Interviewer: The target is a protein-tyrosine-phosphatase, with this sequence: MFSFFKKNTGIRDVEWLGVDMHTHLLPGIDDGAKNVADTVGLIKGLKELGFSQFFCTPHIFTELYPNTAETIDAALTITTTALTKAGVQVKIDAAAEYMVDETFKPATNLLSLPGRHVLIEMSYLSEMPAIEQVIFDLQIMGHKVILAHPERYGYYHKKPDRYLRLKDMGVLFQLNLLSLSGYYGKEIKQVAGYLLQKKFYDFAGTDLHHHQHLDELRRMVRSGSLHQTIGNYPFKNKALI

The starting minibinder has this sequence: MRLKASEFVDAFEDFAEENGYDDEDVDENLADILFKFLEYLKEQNDGEEFTAEPVRTDSEDEDDGRPLSTEDLYLLLKR

This is the structural model for those sequences.
């Protein structure tokens, strides 16, 4: 559908977005960056594309990734020390990406992005049956709930009314940028396009874990196609700073 | 290496049996055993990452799948 908008605009950076609000850059605490050298390399690559501020959102999932404010703060300190030593000037903070499964417990003191924004995800295998109750409980506690990459939940793809329902509940949506290239497959790419057309997204993020993600993102940015597709979309990323 | 979700479950069950983990061991230590299994699979693939894909009911072309995350694999095994 957007092929007639695919002329080269000359904008081949992400300065227009500026803030990456969903990353797995902290070393050794989840399935993202393996060590601090990986962390620094990924951050340098993202900065070269035009990001100036990052929120690291490592997984919190009780048995698998039992991260705490303490483990995350320790990894962030290692990261900021290494960035300073390498002469890399960026603003970097941490929050979390919470897996909402049956073990998740809503709380007032969850690790969140500025403005009490809590980033959550579900399994890609099936919808969490109590997801609406969890969202409601978080909202009563004063959280603004961001659902990560709603385009990637295959169980919603034949149920577009579920997206509308979540938006009607006040859920904010975060686009995974790599969905737009087809990195996660054609169906996810099509759903991302649909959600953009509906104006359902509020934020965009890379969900970056490793160099293969960075390479694909760089290709999208340097071709000019990323800005051509979404550069004028009113993402709220910069409002987080 | 690419595994369908059902192949992953079967391979995990074989791994657990071969290493002497009974059902109670798996139930109580699933995360630890899963990480050991993922390292085992990595070793079998010459140190390279594997992918697991969901089982689909229709024919699919090469562009339609995405790898299951480690969280998804954990939940798949826990059922």
């Amino acid at each position: 559908m957007f092929s007639f908008f695919k002329k080269n605009t000359g904008i081949r950076d992400v300065e227009w977005l500026g803030v990456d609000m969903h990353t797995h850059l902290l070393p050794g605490i989840d399935d993202g960056a393996k060590n601090v050298a990986d962390t620094v390399g990924l951050i340098k690559g993202l900065k070269e594309l035009g990001f100036s501020q990052f929120f690291c959102t490592p997984h919190i999932f009780t048995e698998l990734y039992p991260n705490t404010a303490e483990t995350i703060d320790a990894a962030l300190t290692i990261t900021t020390t290494a960035l300073t030593k390498a002469g890399v000037q960026v603003k970097i903070d941490a929050a979390a990406e919470y897996m909402v499964d049956e073990t998740f417990k809503p709380a007032t003191n969850l690790l969140s992005l500025p403005g009490r924004h809590v980033l959550i995800e579900m399994s890609y295998l099936s919808e969490m049956p109590a997801i609406e109750q969890v969202i409601f409980d978080l909202q009563i506690m004063g959280h603004k709930v961001i659902l990560a990459h709603p385009e990637r939940y295959g169980y919603y793809h034949k149920k577009p009314d579920r997206y509308l329902r979540l938006k009607d509940m006040g859920v904010l949506f975060q686009l995974n940028l790599l969905s737009l290239s087809g990195y996660y497959g054609k169906e996810i790419k099509q759903v991302a396009g649909y959600l953009l057309q509906k104006k359902f997204y509020d934020f965009a993020g890379t969900d970056l874990h490793h160099h293969q993600h960075l390479d694909e993102l760089r290709r999208m940015v340097r071709s000019g196609s990323l800005h051509q597709t979404i550069g004028n979309y009113p993402f709220k990323n910069k409002a987080l700073i | 290496m690419r595994l369908k979700a059902s192949e992953f479950v079967d391979a995990f069950e074989d791994f657990a049996e071969e290493n002497g983990y009974d059902d109670e061991d798996v139930d109580e230590n699933l995360a630890d055993i899963l990480f050991k299994f993922l390292e085992y699979l990595k070793e079998q693939n010459d140190g390279e990452e594997f992918t697991a894909e969901p089982v689909r009911t229709d024919s699919e072309d090469e562009d339609d799948g995405r790898p299951l995350s480690t969280e998804d694999l954990y939940l798949l095994l826990k059922r």

What is the site like?

Designer: It is mostly loops. The target offers nonpolar surface at F61, L64, Y65, M99, L125 and Y184, beside polar H59 and S123 and acidic D31, E63 and E121. The binder meets it mainly with its third helix and the preceding loop. All structures here are models, so every effect on binding is computed rather than measured.

Interviewer: The first mutant has two replacements, L to Q at position 68 and E to Q at position 71. How would you describe their impact on binding?

Designer: The binder's L68 rests on target L125, while its E71 hydrogen-bonds to target H59 and lies against F61, L64, Y65 and M99, near acidic D31 and E121. The predicted impact is negative, and the mutant has no reliable placement. Either replacement could be responsible, so the starting design stays.

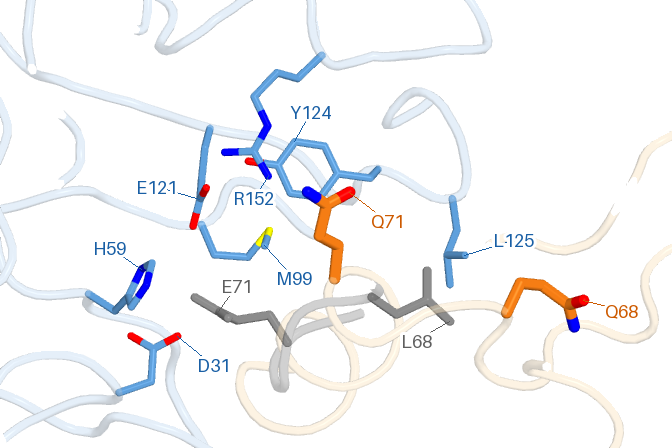
L68Q and E71Q laid onto the earlier pose near target H59, M99 and L125, with old side chains gray, new ones orange and target residues blue. Dashes in these pictures mark polar contacts in a single prediction; the description keeps to bonds found in a majority of the models.

Interviewer: Is R to K at position 66 worth it?

Designer: That loop arginine leans on target Y184. For binding, no change is expected. Lysine forms a salt bridge with target E187 and touches I188, while binder D63 stops packing against target K186. The gains and losses may cancel, and arginine stays.

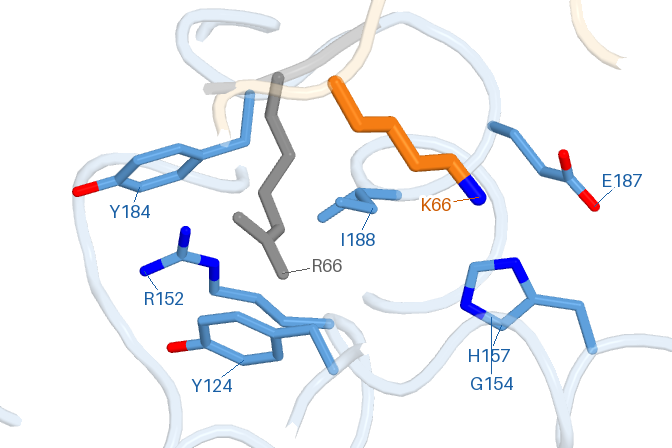
R66K with target Y184, E187 and I188.

Interviewer: Would F to V at position 35 make a stronger or a weaker candidate?

Designer: F35 reaches from the binder's second helix to target L64. The mutant is predicted to be weaker, with no dependable pose. Valine is probably too short to cover that leucine.

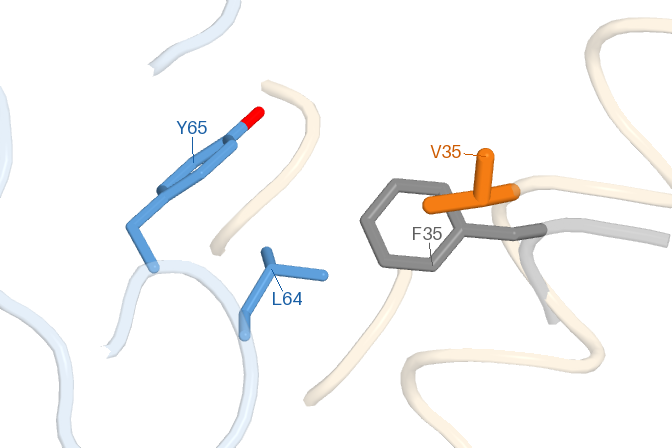
F35V with target L64 and Y65.

Interviewer: Tell me what Y to F at position 74 does to affinity.

Designer: This third-helix tyrosine sits against target F61 and E63, hydrogen-bonding to the latter. The replacement raises predicted affinity and gives the best design so far. Phenylalanine gives up the hydrogen bond but keeps both neighbours and adds target L64, although binder L68 and L76 ease away from target L125. A purely nonpolar ring may suit this patch better.

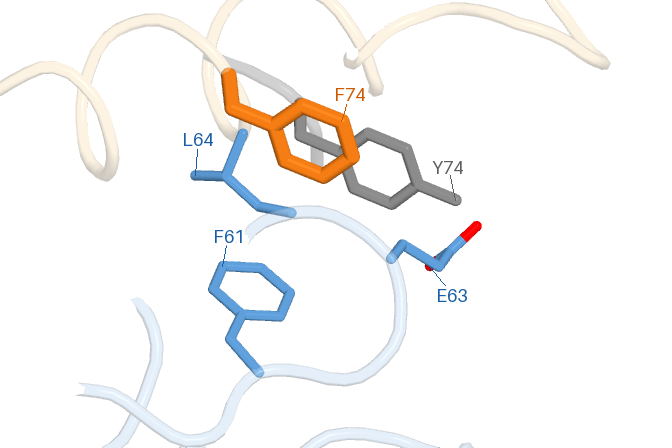
Y74F with target F61, E63 and L64.

Interviewer: Building on that, what is the impact of F to M at position 74?

Designer: The ring lies on target F61, E63 and L64. Replacing it is predicted to be strongly negative, and no convincing pose emerges. Methionine is nonpolar too, so the patch seems to want a flat, rigid ring. F74 stays.

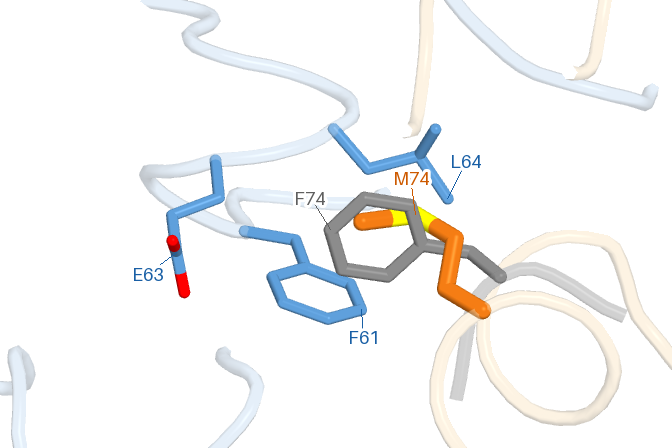
F74M laid onto the earlier pose, with target F61, E63 and L64.

Interviewer: I'm thinking about E to D at position 49. Worth it?

Designer: E49, in a binder loop, forms a salt bridge with target K34. Binding is expected to stay about the same, so glutamate remains. The shorter aspartate makes no lasting target contact, which suggests that the bridge contributes little.

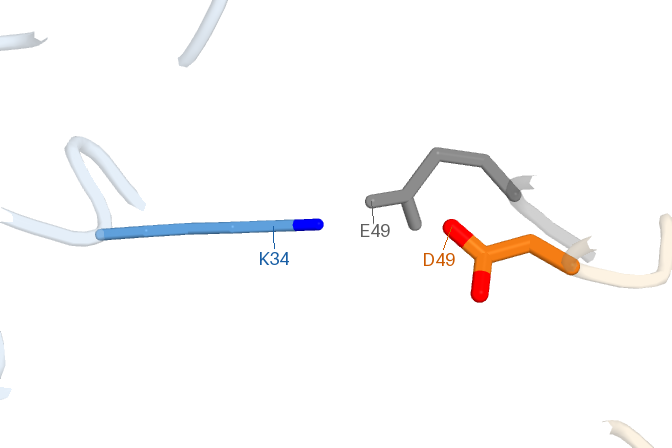
E49D with target K34.

Interviewer: Would E to K at position 71 be stronger or weaker?

Designer: In the best design so far, E71 hydrogen-bonds to target H59 and touches F61 and M99, close to the like charge of E121. The models rate the two about equal, so E71 stays. Lysine pairs with target E121 and lies along H59, F61 and L64, but the H59 hydrogen bond goes, as does binder K78's salt bridge to target E102. One set of polar contacts seems to be traded for another.

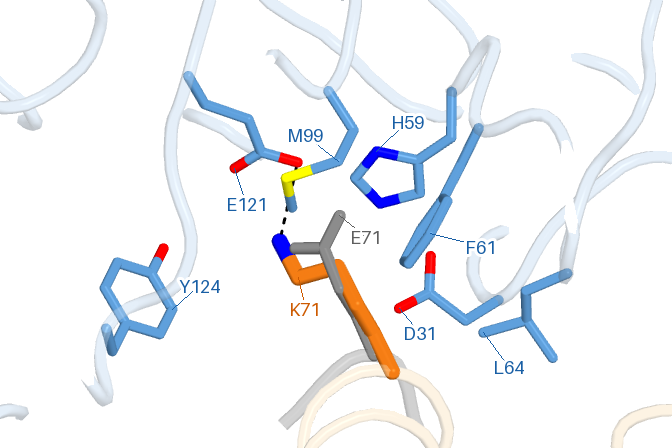
E71K with target H59, F61, L64 and E121.

Interviewer: And what does E to D at position 71 do to affinity?

Designer: It replaces the same glutamate, bonded to target H59 and lying on F61 and M99. Predicted affinity drops sharply, and the binder has no settled position. Since lysine is tolerated, reach may matter more than charge here. Aspartate probably brings its charge near the target's acids without reaching H59.

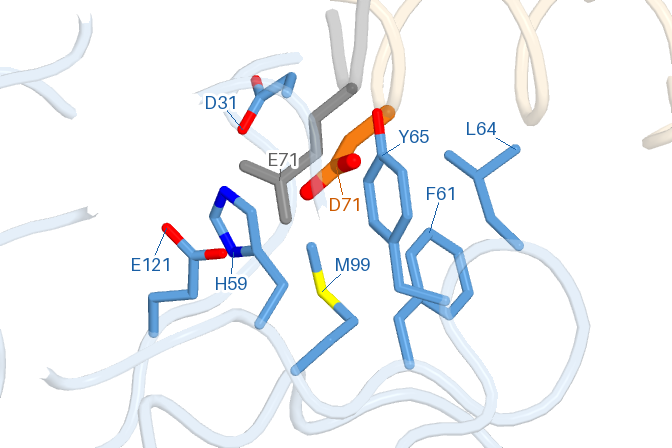
E71D with target D31, H59, M99 and E121.

Interviewer: How would you describe the impact of A to M at position 31?

Designer: This second-helix alanine touches target L64. The predicted impact is very negative, with no trustworthy pose. The gap is probably too tight for a long side chain.

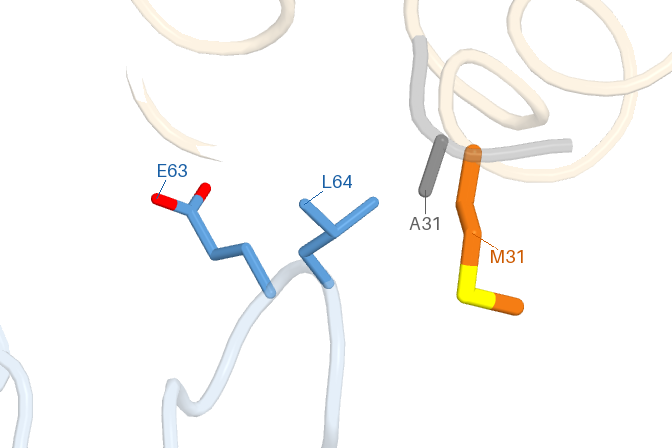
A31M with target E63 and L64.

Interviewer: Is it worth combining E to F at position 49 with L to K at position 76?

Designer: E49 pairs with target K34, and L76, in the third helix, only grazes target L125. Probably not, as binding is predicted to fall steeply. The mutant finds no reliable pose, and this pair alone cannot show which replacement is responsible.

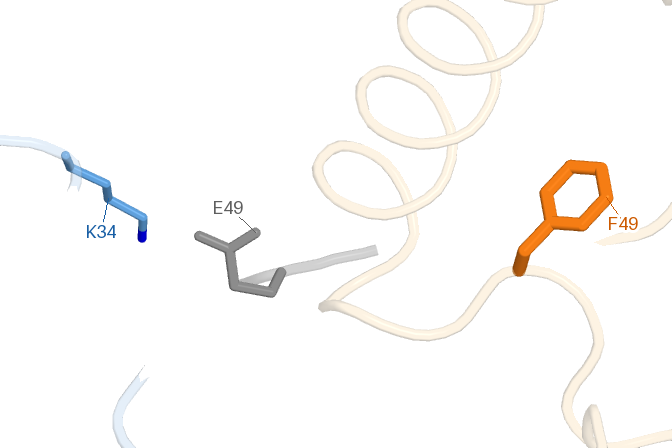
E49F laid onto the earlier pose, with target K34.

Interviewer: Would L to Q at position 76, on its own, be stronger or weaker?

Designer: That removes just the leucine brushing target L125. The prediction is much weaker, with no clear placement. So light a contact doesn't explain the loss. Perhaps the leucine supports the binder's own fold or holds its helix in position.

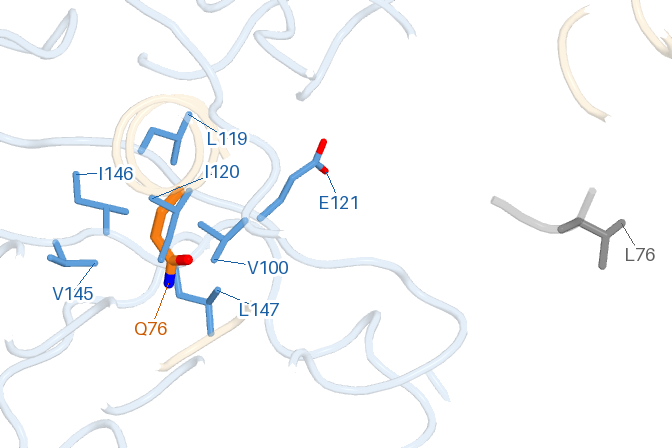
L76Q laid onto the earlier pose, with target V100, L119, I120 and E121 among the residues drawn.

Interviewer: Tell me what E to Q at position 49 plus L to R at position 76 does to affinity.

Designer: The old contacts are again the bridge to target K34 and the light touch on L125. The pair greatly lowers predicted affinity and leaves the pose uncertain. I suspect position 76, since a polar residue there is enough to do this, but the two effects aren't separated.

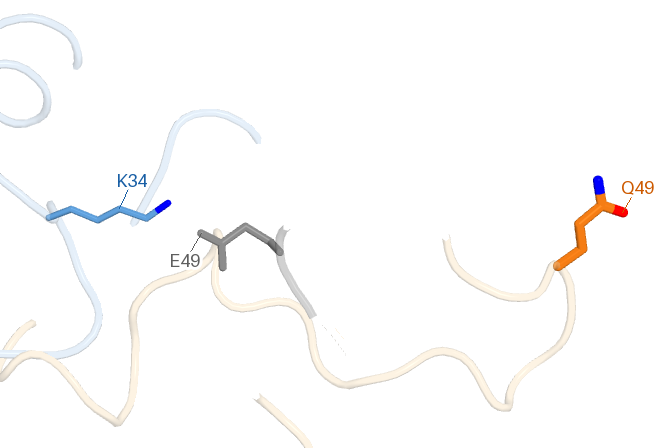
E49Q laid onto the earlier pose, with target K34.

Interviewer: What is the impact of F to I at position 35?

Designer: In the best design so far, still the Y74F mutant, F35 covers target L64 and Y65. The impact is negative, the models suggest. Isoleucine keeps no steady hold on the target. Like valine, it is nonpolar but apparently lacks the ring's reach.

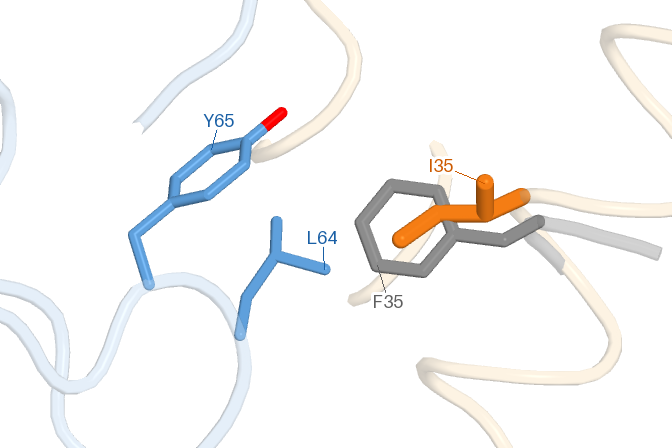
F35I with target L64 and Y65.

Interviewer: What about R to W at position 66? Worth it?

Designer: The arginine still rests on target Y184. Probably not, since a large fall in binding is predicted, without a credible pose. Tryptophan's broad, rigid ring may not fit where flexible arginine and lysine do.

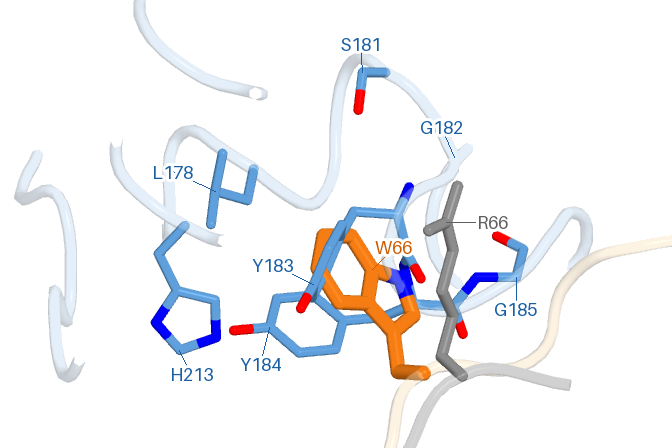
R66W laid onto the earlier pose, with target Y183, Y184 and H213 among the residues drawn.

Interviewer: Would K to D at position 78 make a stronger or a weaker candidate?

Designer: K78, just past the third helix, forms salt bridges with target E63 and E102. The mutant is predicted to be far weaker and has no well-defined pose. Aspartate would turn attraction to those acids into repulsion, which is the likely cause.

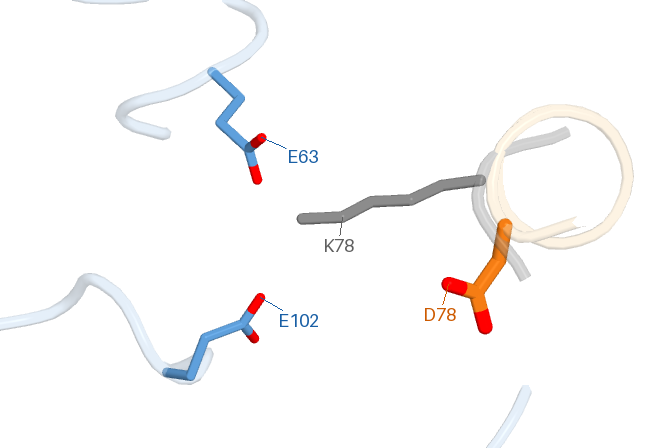
K78D laid onto the earlier pose, with target E63 and E102.

Interviewer: Tell me what R to Y at position 56 with R to I at position 66 does to affinity.

Designer: Both are in loops, where R56 has no regular target partner and R66 lies on target Y184. The pair raises predicted affinity greatly and becomes the best design so far. The pose shifts, with I66 settling against target G154 and I188 while Y56 stays without a partner. Binder E49, T51 and L68 gain packing on target K34, H210 and L125 respectively, and binder L75 leaves target S123. A compact nonpolar residue plausibly suits the surface by I188, but neither replacement is tested alone, so they share the credit.

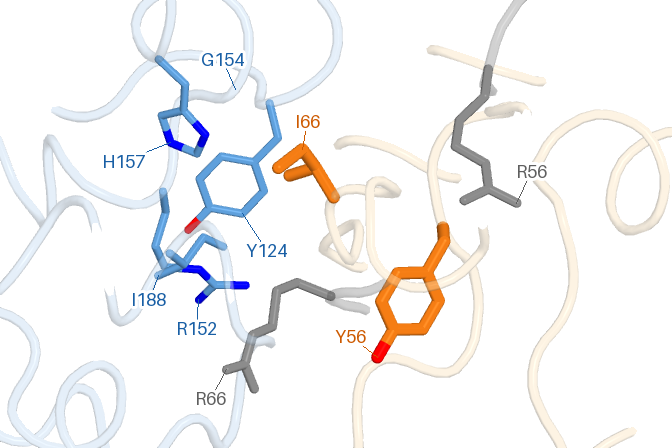
R66I and R56Y, with the old binder laid onto the new pose, near target G154 and I188.

Interviewer: On that design, how would you describe the impact of F back to Y at position 74?

Designer: F74 still sits on target F61, E63 and L64. The predicted impact is strongly negative, so phenylalanine stays. Tyrosine keeps those neighbours and regains the E63 hydrogen bond, but binder E49, T51 and L76 lose their packing on target K34, H210 and L125. Binder K42 also nears the like charge of target K34. Accommodating the hydroxyl may nudge the whole binder, costing more than the bond returns.

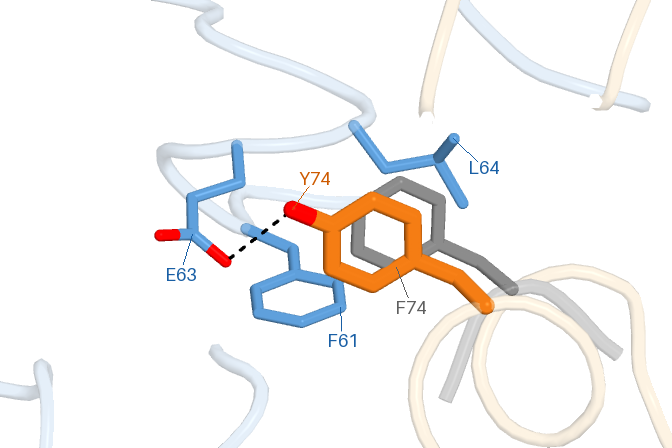
F74Y with target F61, E63 and L64.

Interviewer: Is P to Q at position 54 worth it?

Designer: This loop proline has no consistent contact with the target. Probably yes, as a gain in binding is predicted, and the replacement is kept. Glutamine has no steady contact either, while binder T51 and E71 lose their packing on target H210 and L64. The contacts don't explain the gain, though removing proline may let the loop relax.

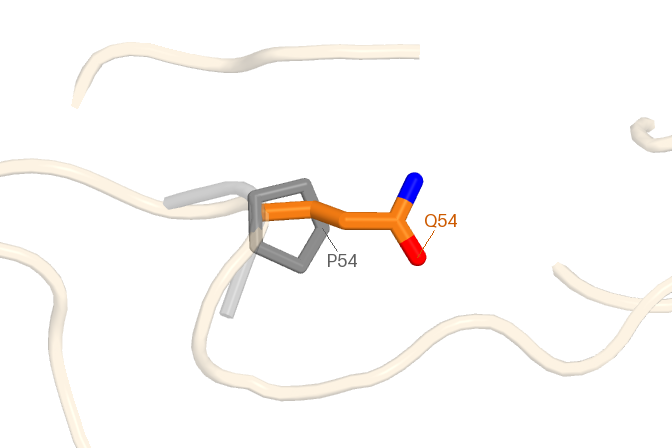
P54Q, with no target residue close enough to be drawn.

Interviewer: Which design comes out best overall?

Designer: That last mutant, carrying P54Q, R56Y, R66I and Y74F. It is predicted to bind far better than the start, with a confidently modelled interface. Its sequence is: MRLKASEFVDAFEDFAEENGYDDEDVDENLADILFKFLEYLKEQNDGEEFTAEQVYTDSEDEDDGIPLSTEDLFLLLKR

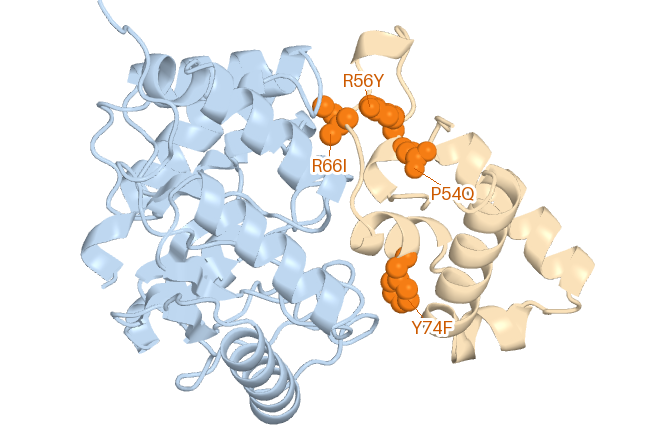
The final complex, with the target pale blue, the binder pale orange and the side chains that differ from the start as orange spheres.

Interviewer: So what does this target want from a binder?

Designer: The predictions favor nonpolar cover for the target's F61, L64 and Y65, from phenylalanines at binder positions 35 and 74, with a small alanine at 31. They favor keeping leucine at 76, which joins L68 on target L125. Isoleucine at 66 fits against target G154 and I188, at least alongside tyrosine at 56, and glutamine is preferred to proline at 54.

Among polar contacts, they favor a long side chain at 71, either glutamate reaching target H59 or lysine reaching E121, and a positive charge at 78 for target E63 and E102. Binder D72 also hydrogen-bonds to target S123 and Y124's backbone, and binder E53 to target Y183 and H213, though neither is varied. The salt bridge from position 49 looks dispensable.

They disfavor smaller branched residues at 35, added bulk at 31, tryptophan at 66, aspartate at 71 or 78, tyrosine or methionine at 74, and polar residues at 76.